Target, a lipid/polyisoprenoid-binding YceI-like domain-containing protein from an unclassified Brevundimonas: MALAACDRPATAPEAPGASQVGAFRHDLPEDVSGYYIPTEAARVDGWRLHHVFMGQVPDFMAWESGERSASFAPVMMEFEADGQGARRTRLIPTRYDVTEDRLRFEAHSRELGAVSFDGKLDQGALSTARRNLGDEGVVLKGTLKVGSRTFNNVAMRWWAGD

Starting design, an 89-residue minibinder: MSEEVKKVLKYIKEGKNLYEIVDILKDKKIRKEFYEELRKMLKSGDKEEAKKIIKTLISRLYENAPNLPNEYFASHLIYKLEMILEKAQ

The predicted pose of the binder on its target:
Amino acid sequence: MALAACDRPATAPEAPGASQVGAFRHDLPEDVSGYYIPTEAARVDGWRLHHVFMGQVPDFMAWESGERSASFAPVMMEFEADGQGARRTRLIPTRYDVTEDRLRFEAHSRELGAVSFDGKLDQGALSTARRNLGDEGVVLKGTLKVGSRTFNNVAMRWWAGD
Amino acid sequence: MSEEVKKVLKYIKEGKNLYEIVDILKDKKIRKEFYEELRKMLKSGDKEEAKKIIKTLISRLYENAPNLPNEYFASHLIYKLEMILEKAQ
């Protein structure tokens, strides 16, 4: 069942699309799996972006084939609440587009409202991070939107999770 | 199973020694053995016990994450445990 394209079919003919793309798409010739961690705090309304997770190609293939968990996706964002007791909210995407050089992610959160990220993935920097244990170089940089708030230069380093 | 995994399971059940649990699980070999033991239990008559162990550890990791030496390692443990639990449904 094609869940993705329902909300935009009324596009005028003056702007023909290059292709019809579903809600979830990946094109990953390189491994991007791991944890993407902000190098500076990105805070909004008592929450901070804790990390972005990306899975491996089989995880993307399963999700796009319809094998979808309510609690796990091949791309997820997790925010942590300020204050006593670490509370987390995990964002499961309503849309993603992930390539070797781009991450686009959209979700809706009861706590945060509409959330999106559109960023560039730097394969050279990622290759460097894989070779150098403890590397803190920026591998992902982009625009985070949370409700009405926009953060234009959110930069993230990479960690394998080991 | 190794003595380290037995110890981790015991400490989780007793609700004690979270920092030692995390320290033991930093060793990748021991951590993988721990995950495999949980997977075995989830496929056996110990399924409900395993679920309780996993949920208890996740809860304690979330509660104490700011006080652990590497909060991202705590997140990694939580994520792996949640994946193990999800696949056992």
């Amino acid at each position: 069942m094609a869940l993705a394209a329902c909300d935009r079919p009324a596009t005028a003919p003056e702007a023909p699309g290059a292709s019809q793309v579903g809600a979830f798409r990946h094109d990953l010739p390189e491994d991007v799996s791991g944890y993407y961690i902000p190098t500076e705090a990105a805070r909004v309304d008592g929450w901070r972006l804790h990390h972005v997770f990306m899975g491996q190609v089989p995880d993307f293939m399963a999700w796009e084939s319809g094998e979808r968990s309510a609690s796990f996706a091949p791309v997820m964002m997790e925010f942590e609440a300020d204050g006593q007791g670490a509370r987390r909210t995990r964002l499961i995407p309503t849309r993603y587009d992930v390539t070797e050089d781009r991450l686009r992610f959209e979700a809706h959160s009861r706590e945060l409202g509409a959330v999106s990220f559109d960023g560039k993935l730097d394969q050279g920097a990622l290759s460097t991070a894989r070779r150098n244990l403890g590397d803190e170089g920026v591998v992902l940089k982009g625009t985070l939107k949370v409700g009405s708030r926009t953060f234009n230069n959110v930069a993230m380093r990479w960690w394998a999770g080991d | 199973m190794s003595e380290e995994v037995k110890k981790v399971l015991k400490y989780i059940k007793e609700g004690k020694n979270l920092y030692e649990i995390v320290d033991i699980l930093k060793d990748k070999k021991i951590r993988k053995e721990f995950y495999e033991e949980l997977r075995k239990m989830l496929k056996s008559g110990d399924k409900e016990e395993a679920k309780k162990i996993i949920k208890t550890l996740i809860s304690r990791l979330y509660e104490n994450a700011p006080n652990l030496p590497n909060e991202y390692f705590a997140s990694h443990l939580i994520y792996k445990l949640e994946m193990i639990l999800e696949k056992a449904q």

The site was a stretch of target strands and adjoining loops, where aromatic residues (Tyr35, Phe53, Phe72, Trp159) lay among charged ones (Glu78, Glu80, Arg88, Arg90). The binder met it mainly through helix 5, with further contacts from helices 3 and 4. All structures and binding effects described here were computed, and none was measured. The starting design served as the first lead, and each variant was made from the lead current at the time.

The first variant was R31L+E82N. Binder Arg31 had formed a salt bridge with target Asp162, while binder Glu82 had paired with target Arg90 and rested against Phe72. Computationally, the variant bound far less well than the current lead. No reliable pose emerged. Removing both charges may have cost the salt bridges, although the two effects could not be separated.

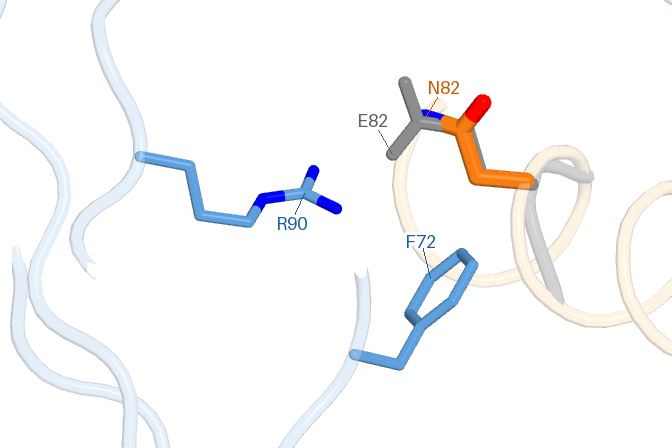
E82N near target Phe72 and Arg90, overlaid on the lead's pose, with the old side chain gray, the new one orange and target residues blue. The close-ups each come from a single predicted structure, whose polar contacts are dashed; some don't hold up in repeat predictions, and the text doesn't count them.

R31Y+Y72E replaced the same arginine along with binder Tyr72, which had lain against target Ile37, His50 and Trp159. The binder ended up with much weaker predicted binding and no dependable placement. A carboxylate would be a poor substitute for a ring on this largely nonpolar patch, and the Asp162 salt bridge was given up too.

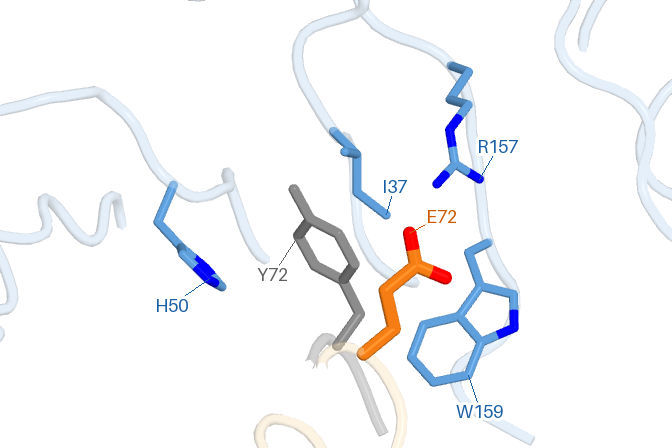
Y72E overlaid on the lead's pose, with target Ile37, His50, Arg157 and Trp159.

In Y11K+P66K, binder Tyr11 had made no persistent target contact, and Pro66, in helix 4, had touched target Ala86. The pair was a winner for predicted binding and became the current lead. Lys11 stayed clear of the target, whereas Lys66 lay against target Glu80 and Gly85 and hydrogen-bonded to the backbone of Ala81, Gly83 and Gly85. The reach of lysine into this acidic loop plausibly outweighed a lost hydrogen bond between binder Tyr62 and target Glu78, though P66K was not tested alone.

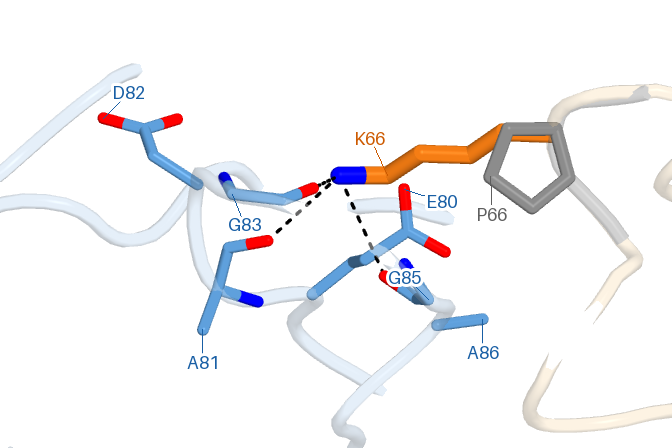
P66K beside the target segment from Glu80 to Ala86.

Y62F+I78L altered binder Tyr62, which had rested on target Arg88 and shared a main-chain hydrogen bond with Ala86, and binder Ile78, which had only grazed target Arg90. The computed effect on binding was a large reduction, and the model could not place the binder with confidence. The earlier contacts offered no clear explanation for such conservative changes costing so much.

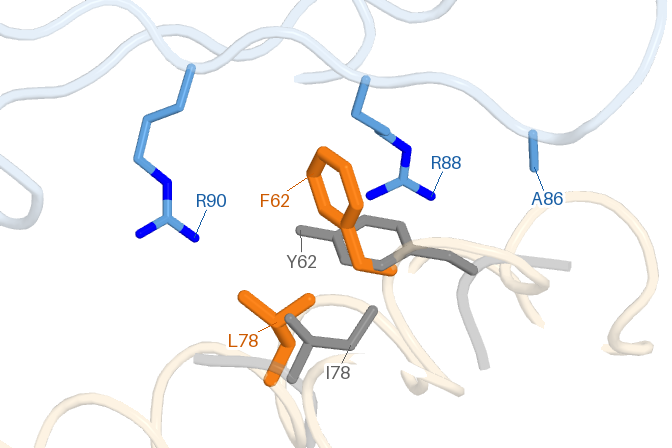
Y62F+I78L with target Ala86, Arg88 and Arg90.

S75D changed a helix 5 serine that had hydrogen-bonded to target Arg88. The target was predicted to find this variant a tighter partner, and it became the current lead. Binder Asp75 formed a salt bridge with Arg88 and packed against target His51. The charge pair apparently more than repaid the proximity of target Glu78. Binder Lys66 also shifted, giving up its hydrogen bonds to Gly83 and Gly85 and approaching target Arg48.

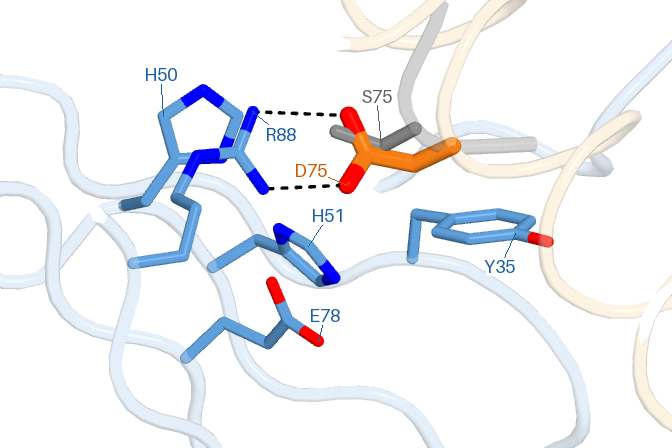
S75D among target Tyr35, His50, His51, Glu78 and Arg88.

K66H+E86D came next. Binder Lys66 had by then been salt-bridged to target Glu80, and binder Glu86 had hydrogen-bonded to target Ser69. In the model, this variant compared unfavorably with the current lead. His66 touched and hydrogen-bonded to Glu80, and Asp86 retained the Ser69 bond. Trading a salt bridge for a bond from a mostly neutral histidine was a likely cost, though the shorter acid may have contributed.

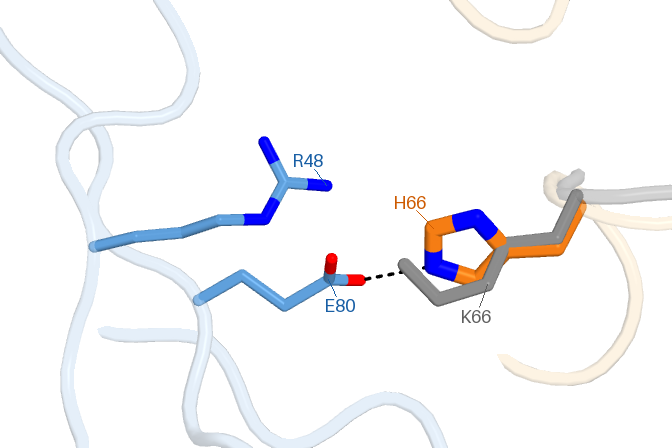
K66H with target Arg48 and Glu80.

Y79L+E86K replaced that same glutamate and binder Tyr79, which had nestled among target Tyr35, Phe53, Phe72, Met76, Glu78 and Arg90 and hydrogen-bonded to His51 and Glu78. Predicted binding ended up far worse, with no trustworthy pose. Leucine could supply neither the broad ring nor the hydroxyl, which probably mattered, but the accompanying charge reversal could not be excluded as a cause.

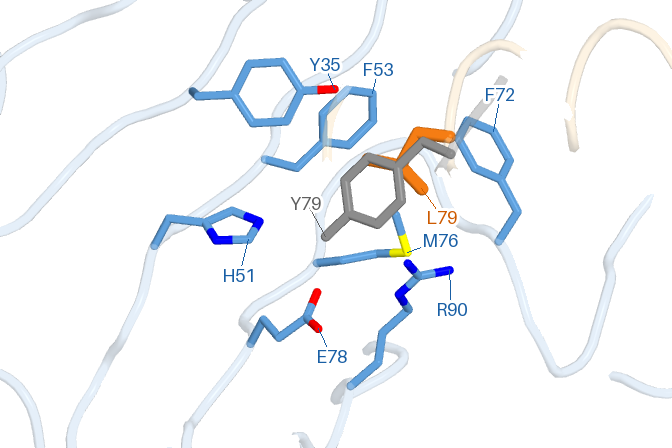
Y79L among target Tyr35, His51, Phe53, Phe72, Met76, Glu78 and Arg90.

D75R reversed the charge of the binder aspartate that had paired with target Arg88 close to Glu78. It was a heavy loser for predicted binding, and no convincing complex was obtained. Arginine might have complemented Glu78, but crowding a long cation against Arg88 presumably dominated.

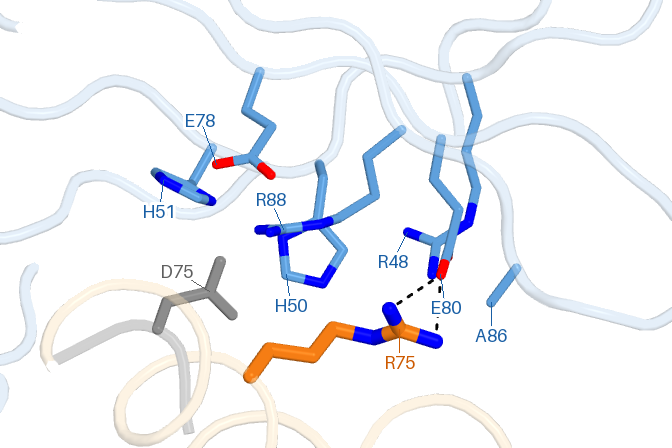
D75R with nearby target residues including His51, Glu78 and Arg88.

In Y19V+E82D, binder Tyr19 had lacked any lasting target contact, and Glu82 had been salt-bridged to target Arg90. The predicted effect was an improvement, making this the current lead. Val19 remained off the interface and Asp82 kept the salt bridge. Binder Glu71 gained packing against target His50, while Tyr79 lost its packing against target Glu78. A shorter acid may hold the arginine with less flexibility, but the contacts did little to explain the gain.

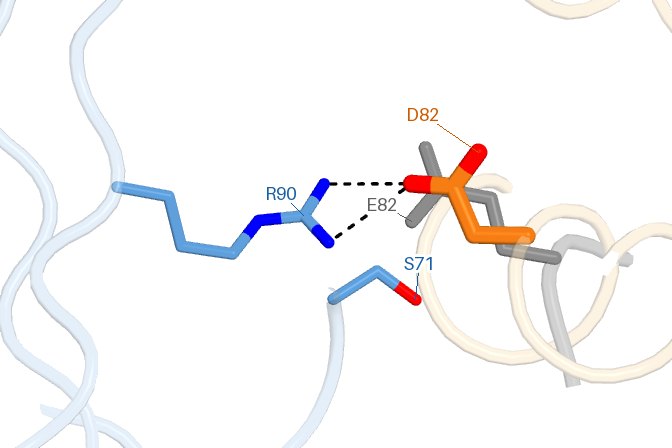
E82D with target Ser71 and Arg90.

E71K+D75N removed two binder acids: Glu71, which had touched and hydrogen-bonded to target His50 near Glu80, and Asp75, the partner of target Arg88. The variant was expected to be a much looser partner, and its position on the target was unresolved. Asparagine would preserve the size of aspartate without its charge, consistent with a need for an anion there, although Lys71 could also have been responsible.

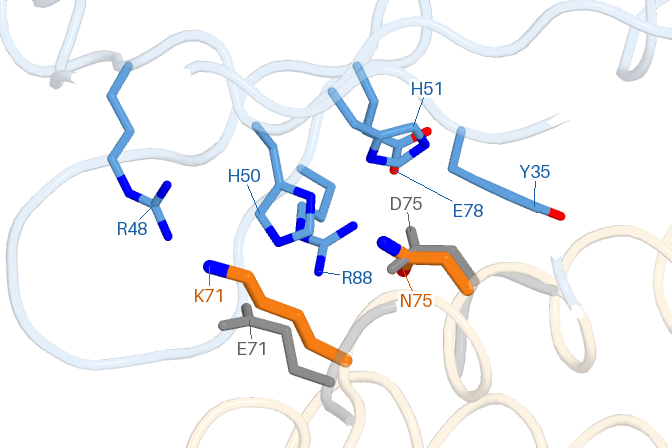
E71K+D75N overlaid on the lead's pose, with target residues including Arg48, His50, Glu78 and Arg88.

R31Y+E63G revisited binder Arg31, still paired with target Asp162, and changed Glu63, which had only brushed target Ala86. Computationally, it bound less well than the current lead. Tyr31 made no sustained contact and Gly63 remained marginal. Either the lost salt bridge or a glycine loosening helix 4 could account for this. The milder decline suggested that Y72E had driven much of the earlier R31Y+Y72E result, although the leads differed.

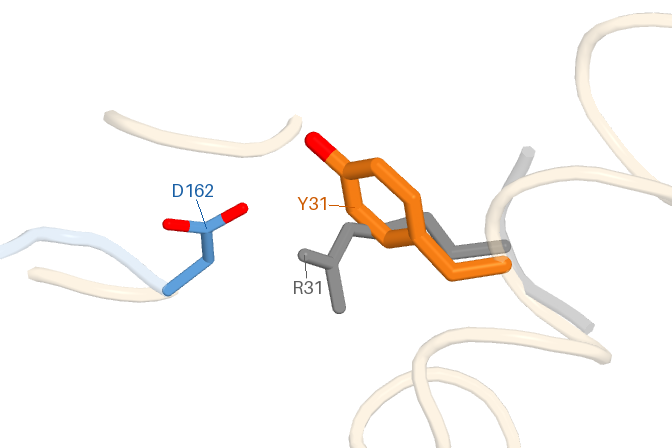
R31Y with target Asp162.

In Y72F+E86Q, binder Tyr72 had packed against target Ile37, His50, His51 and Trp159, and Glu86 had hydrogen-bonded to target Ser69, Ser71 and the Ala70 backbone. The binder ended up with weaker predicted binding. Phe72 of the binder preserved the ring contacts, whereas Gln86 merely touched Ser69. The vanished hydrogen bonds pointed to E86Q, without clearing the loss of the tyrosine hydroxyl.

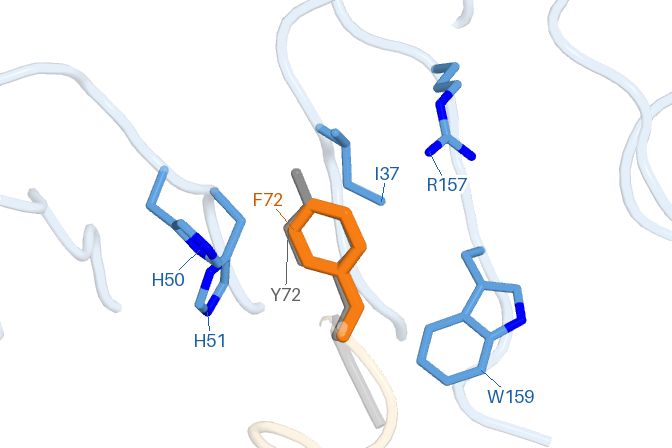
Y72F with target Ile37, His50, His51, Arg157 and Trp159.

D75S restored the original serine in place of the binder aspartate bridging to target Arg88. It was a loser for predicted binding by a wide margin. Ser75 still hydrogen-bonded to Arg88, but that salt bridge was gone, as was the one between binder Lys66 and target Glu80. This single mutation supported the inference that Arg88 was best met by a negative charge.

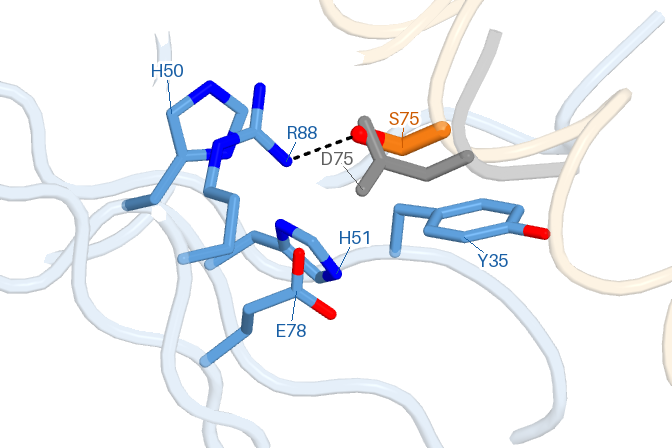
D75S among target Tyr35, His50, His51, Glu78 and Arg88.

K28Y+E71Y put tyrosines at binder Lys28, which had paired with target Asp162, and Glu71, which had bonded to target His50. The computed effect was a steep reduction in binding, with no settled pose. A lost charge pair, excess bulk beside His50, or both may have been at fault.

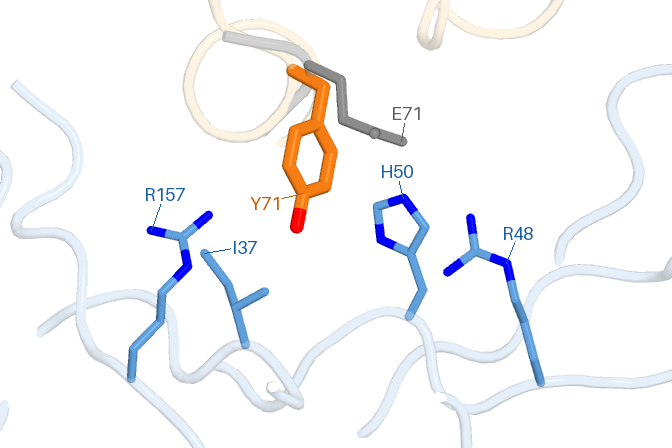
E71Y overlaid on the lead's pose, with target Ile37, Arg48, His50 and Arg157.

K28S+K66L replaced the binder lysines that had been salt-bridged to target Asp162 and Glu80, respectively. The target was predicted to find this a far looser partner, and no credible arrangement was found. Neither new residue could offset an acidic neighbor, so both mutations were plausible contributors.

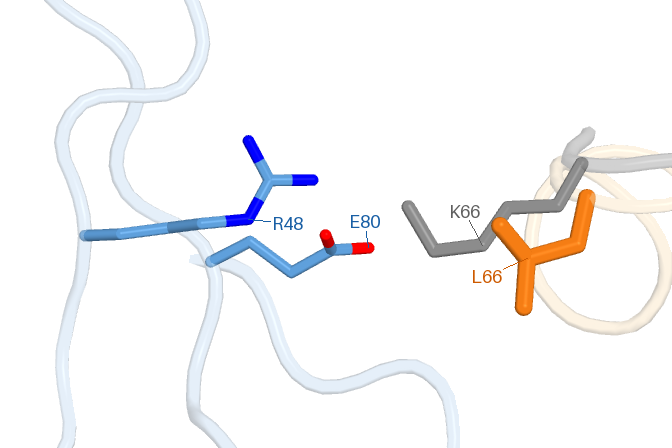
K66L overlaid on the lead's pose, with target Arg48 and Glu80.

In F73W+M83P, binder Phe73 had rested on target Trp159, and Met83 on target Ser69 and Phe72. The modelled variant bound favorably compared with the current lead and replaced it. Trp73 stayed on Trp159, and Pro83 kept the Phe72 contact. Binder Asp82 now touched target Ser71, and Glu86 added packing on Ala70 and a bond to the Ser71 backbone, while Glu71 lost its packing on target His50. The larger ring may have helped, or proline, usually disruptive in helices, may have angled the end of helix 5 toward the loop.

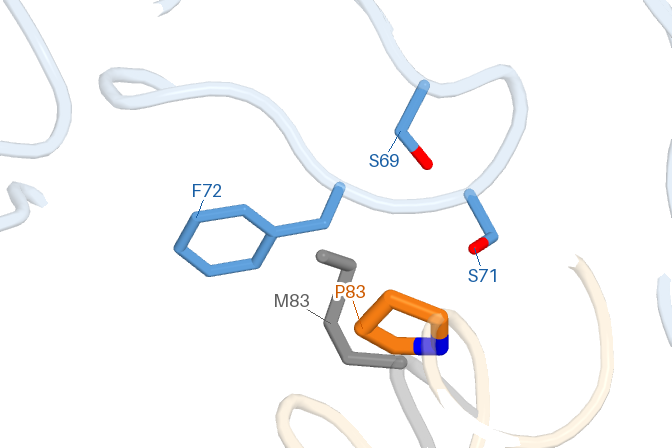
M83P with target Ser69, Ser71 and Phe72.

E86L changed the binder glutamate that had hydrogen-bonded to the side chains of target Ser69 and Ser71 and the backbone of Ala70 and Ser71. Predicted binding ended up worse. Leu86 only skimmed these residues, probably because a hydrocarbon side chain could not accept the loop's hydrogen bonds.

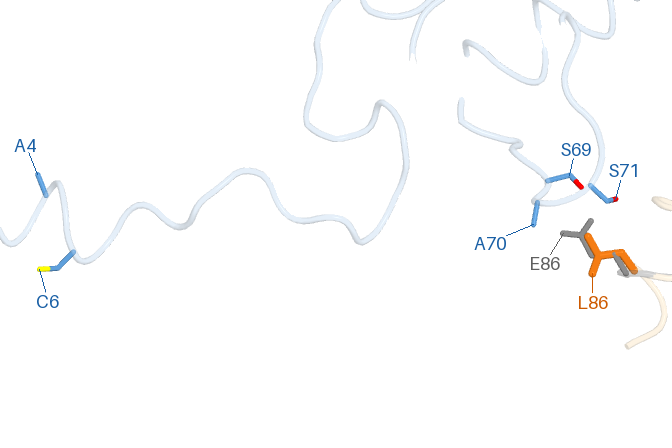
E86L with target residues including Ser69, Ala70 and Ser71.

The best design overall carried Y11K+Y19V+P66K+F73W+S75D+E82D+M83P. Its interface was modelled with confidence, and its predicted binding was far better than that of the starting design.

Final sequence: MSEEVKKVLKKIKEGKNLVEIVDILKDKKIRKEFYEELRKMLKSGDKEEAKKIIKTLISRLYENAKNLPNEYWADHLIYKLDPILEKAQ

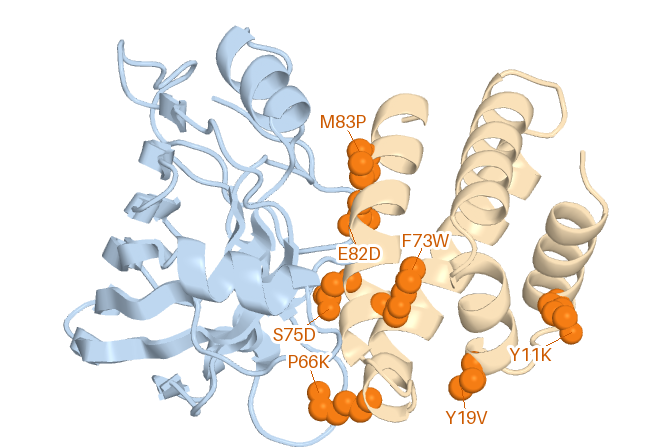
The final complex, with the target pale blue, the binder pale orange and side chains differing from the start shown as orange spheres.

The predictions favored a binder whose helix 5 presented aromatic rings flanked by acids. Rings at binder positions 72 and 73 covered target Trp159, and Tyr79 occupied the patch around target Phe53, Phe72 and Met76. Binder His76, never varied, contacted target Tyr35, Trp159 and Gly161. The clearest preferences, each supported by single mutations, were for aspartate at position 75 opposite target Arg88 and for glutamate over leucine at position 86 beside the target's Ser69–Ser71 loop.

Paired mutations gave weaker support for an acid at position 82 facing target Arg90, Glu71 beside target His50, Lys66 facing target Glu80, and proline at position 83. Variants that replaced binder Lys28 or Arg31 all fared worse, although neither residue appeared in the final interface. The predictions disfavored neutralizing or reversing the interface charges, above all at position 75, and replacing the rings at 72 or 79 with nonaromatic side chains.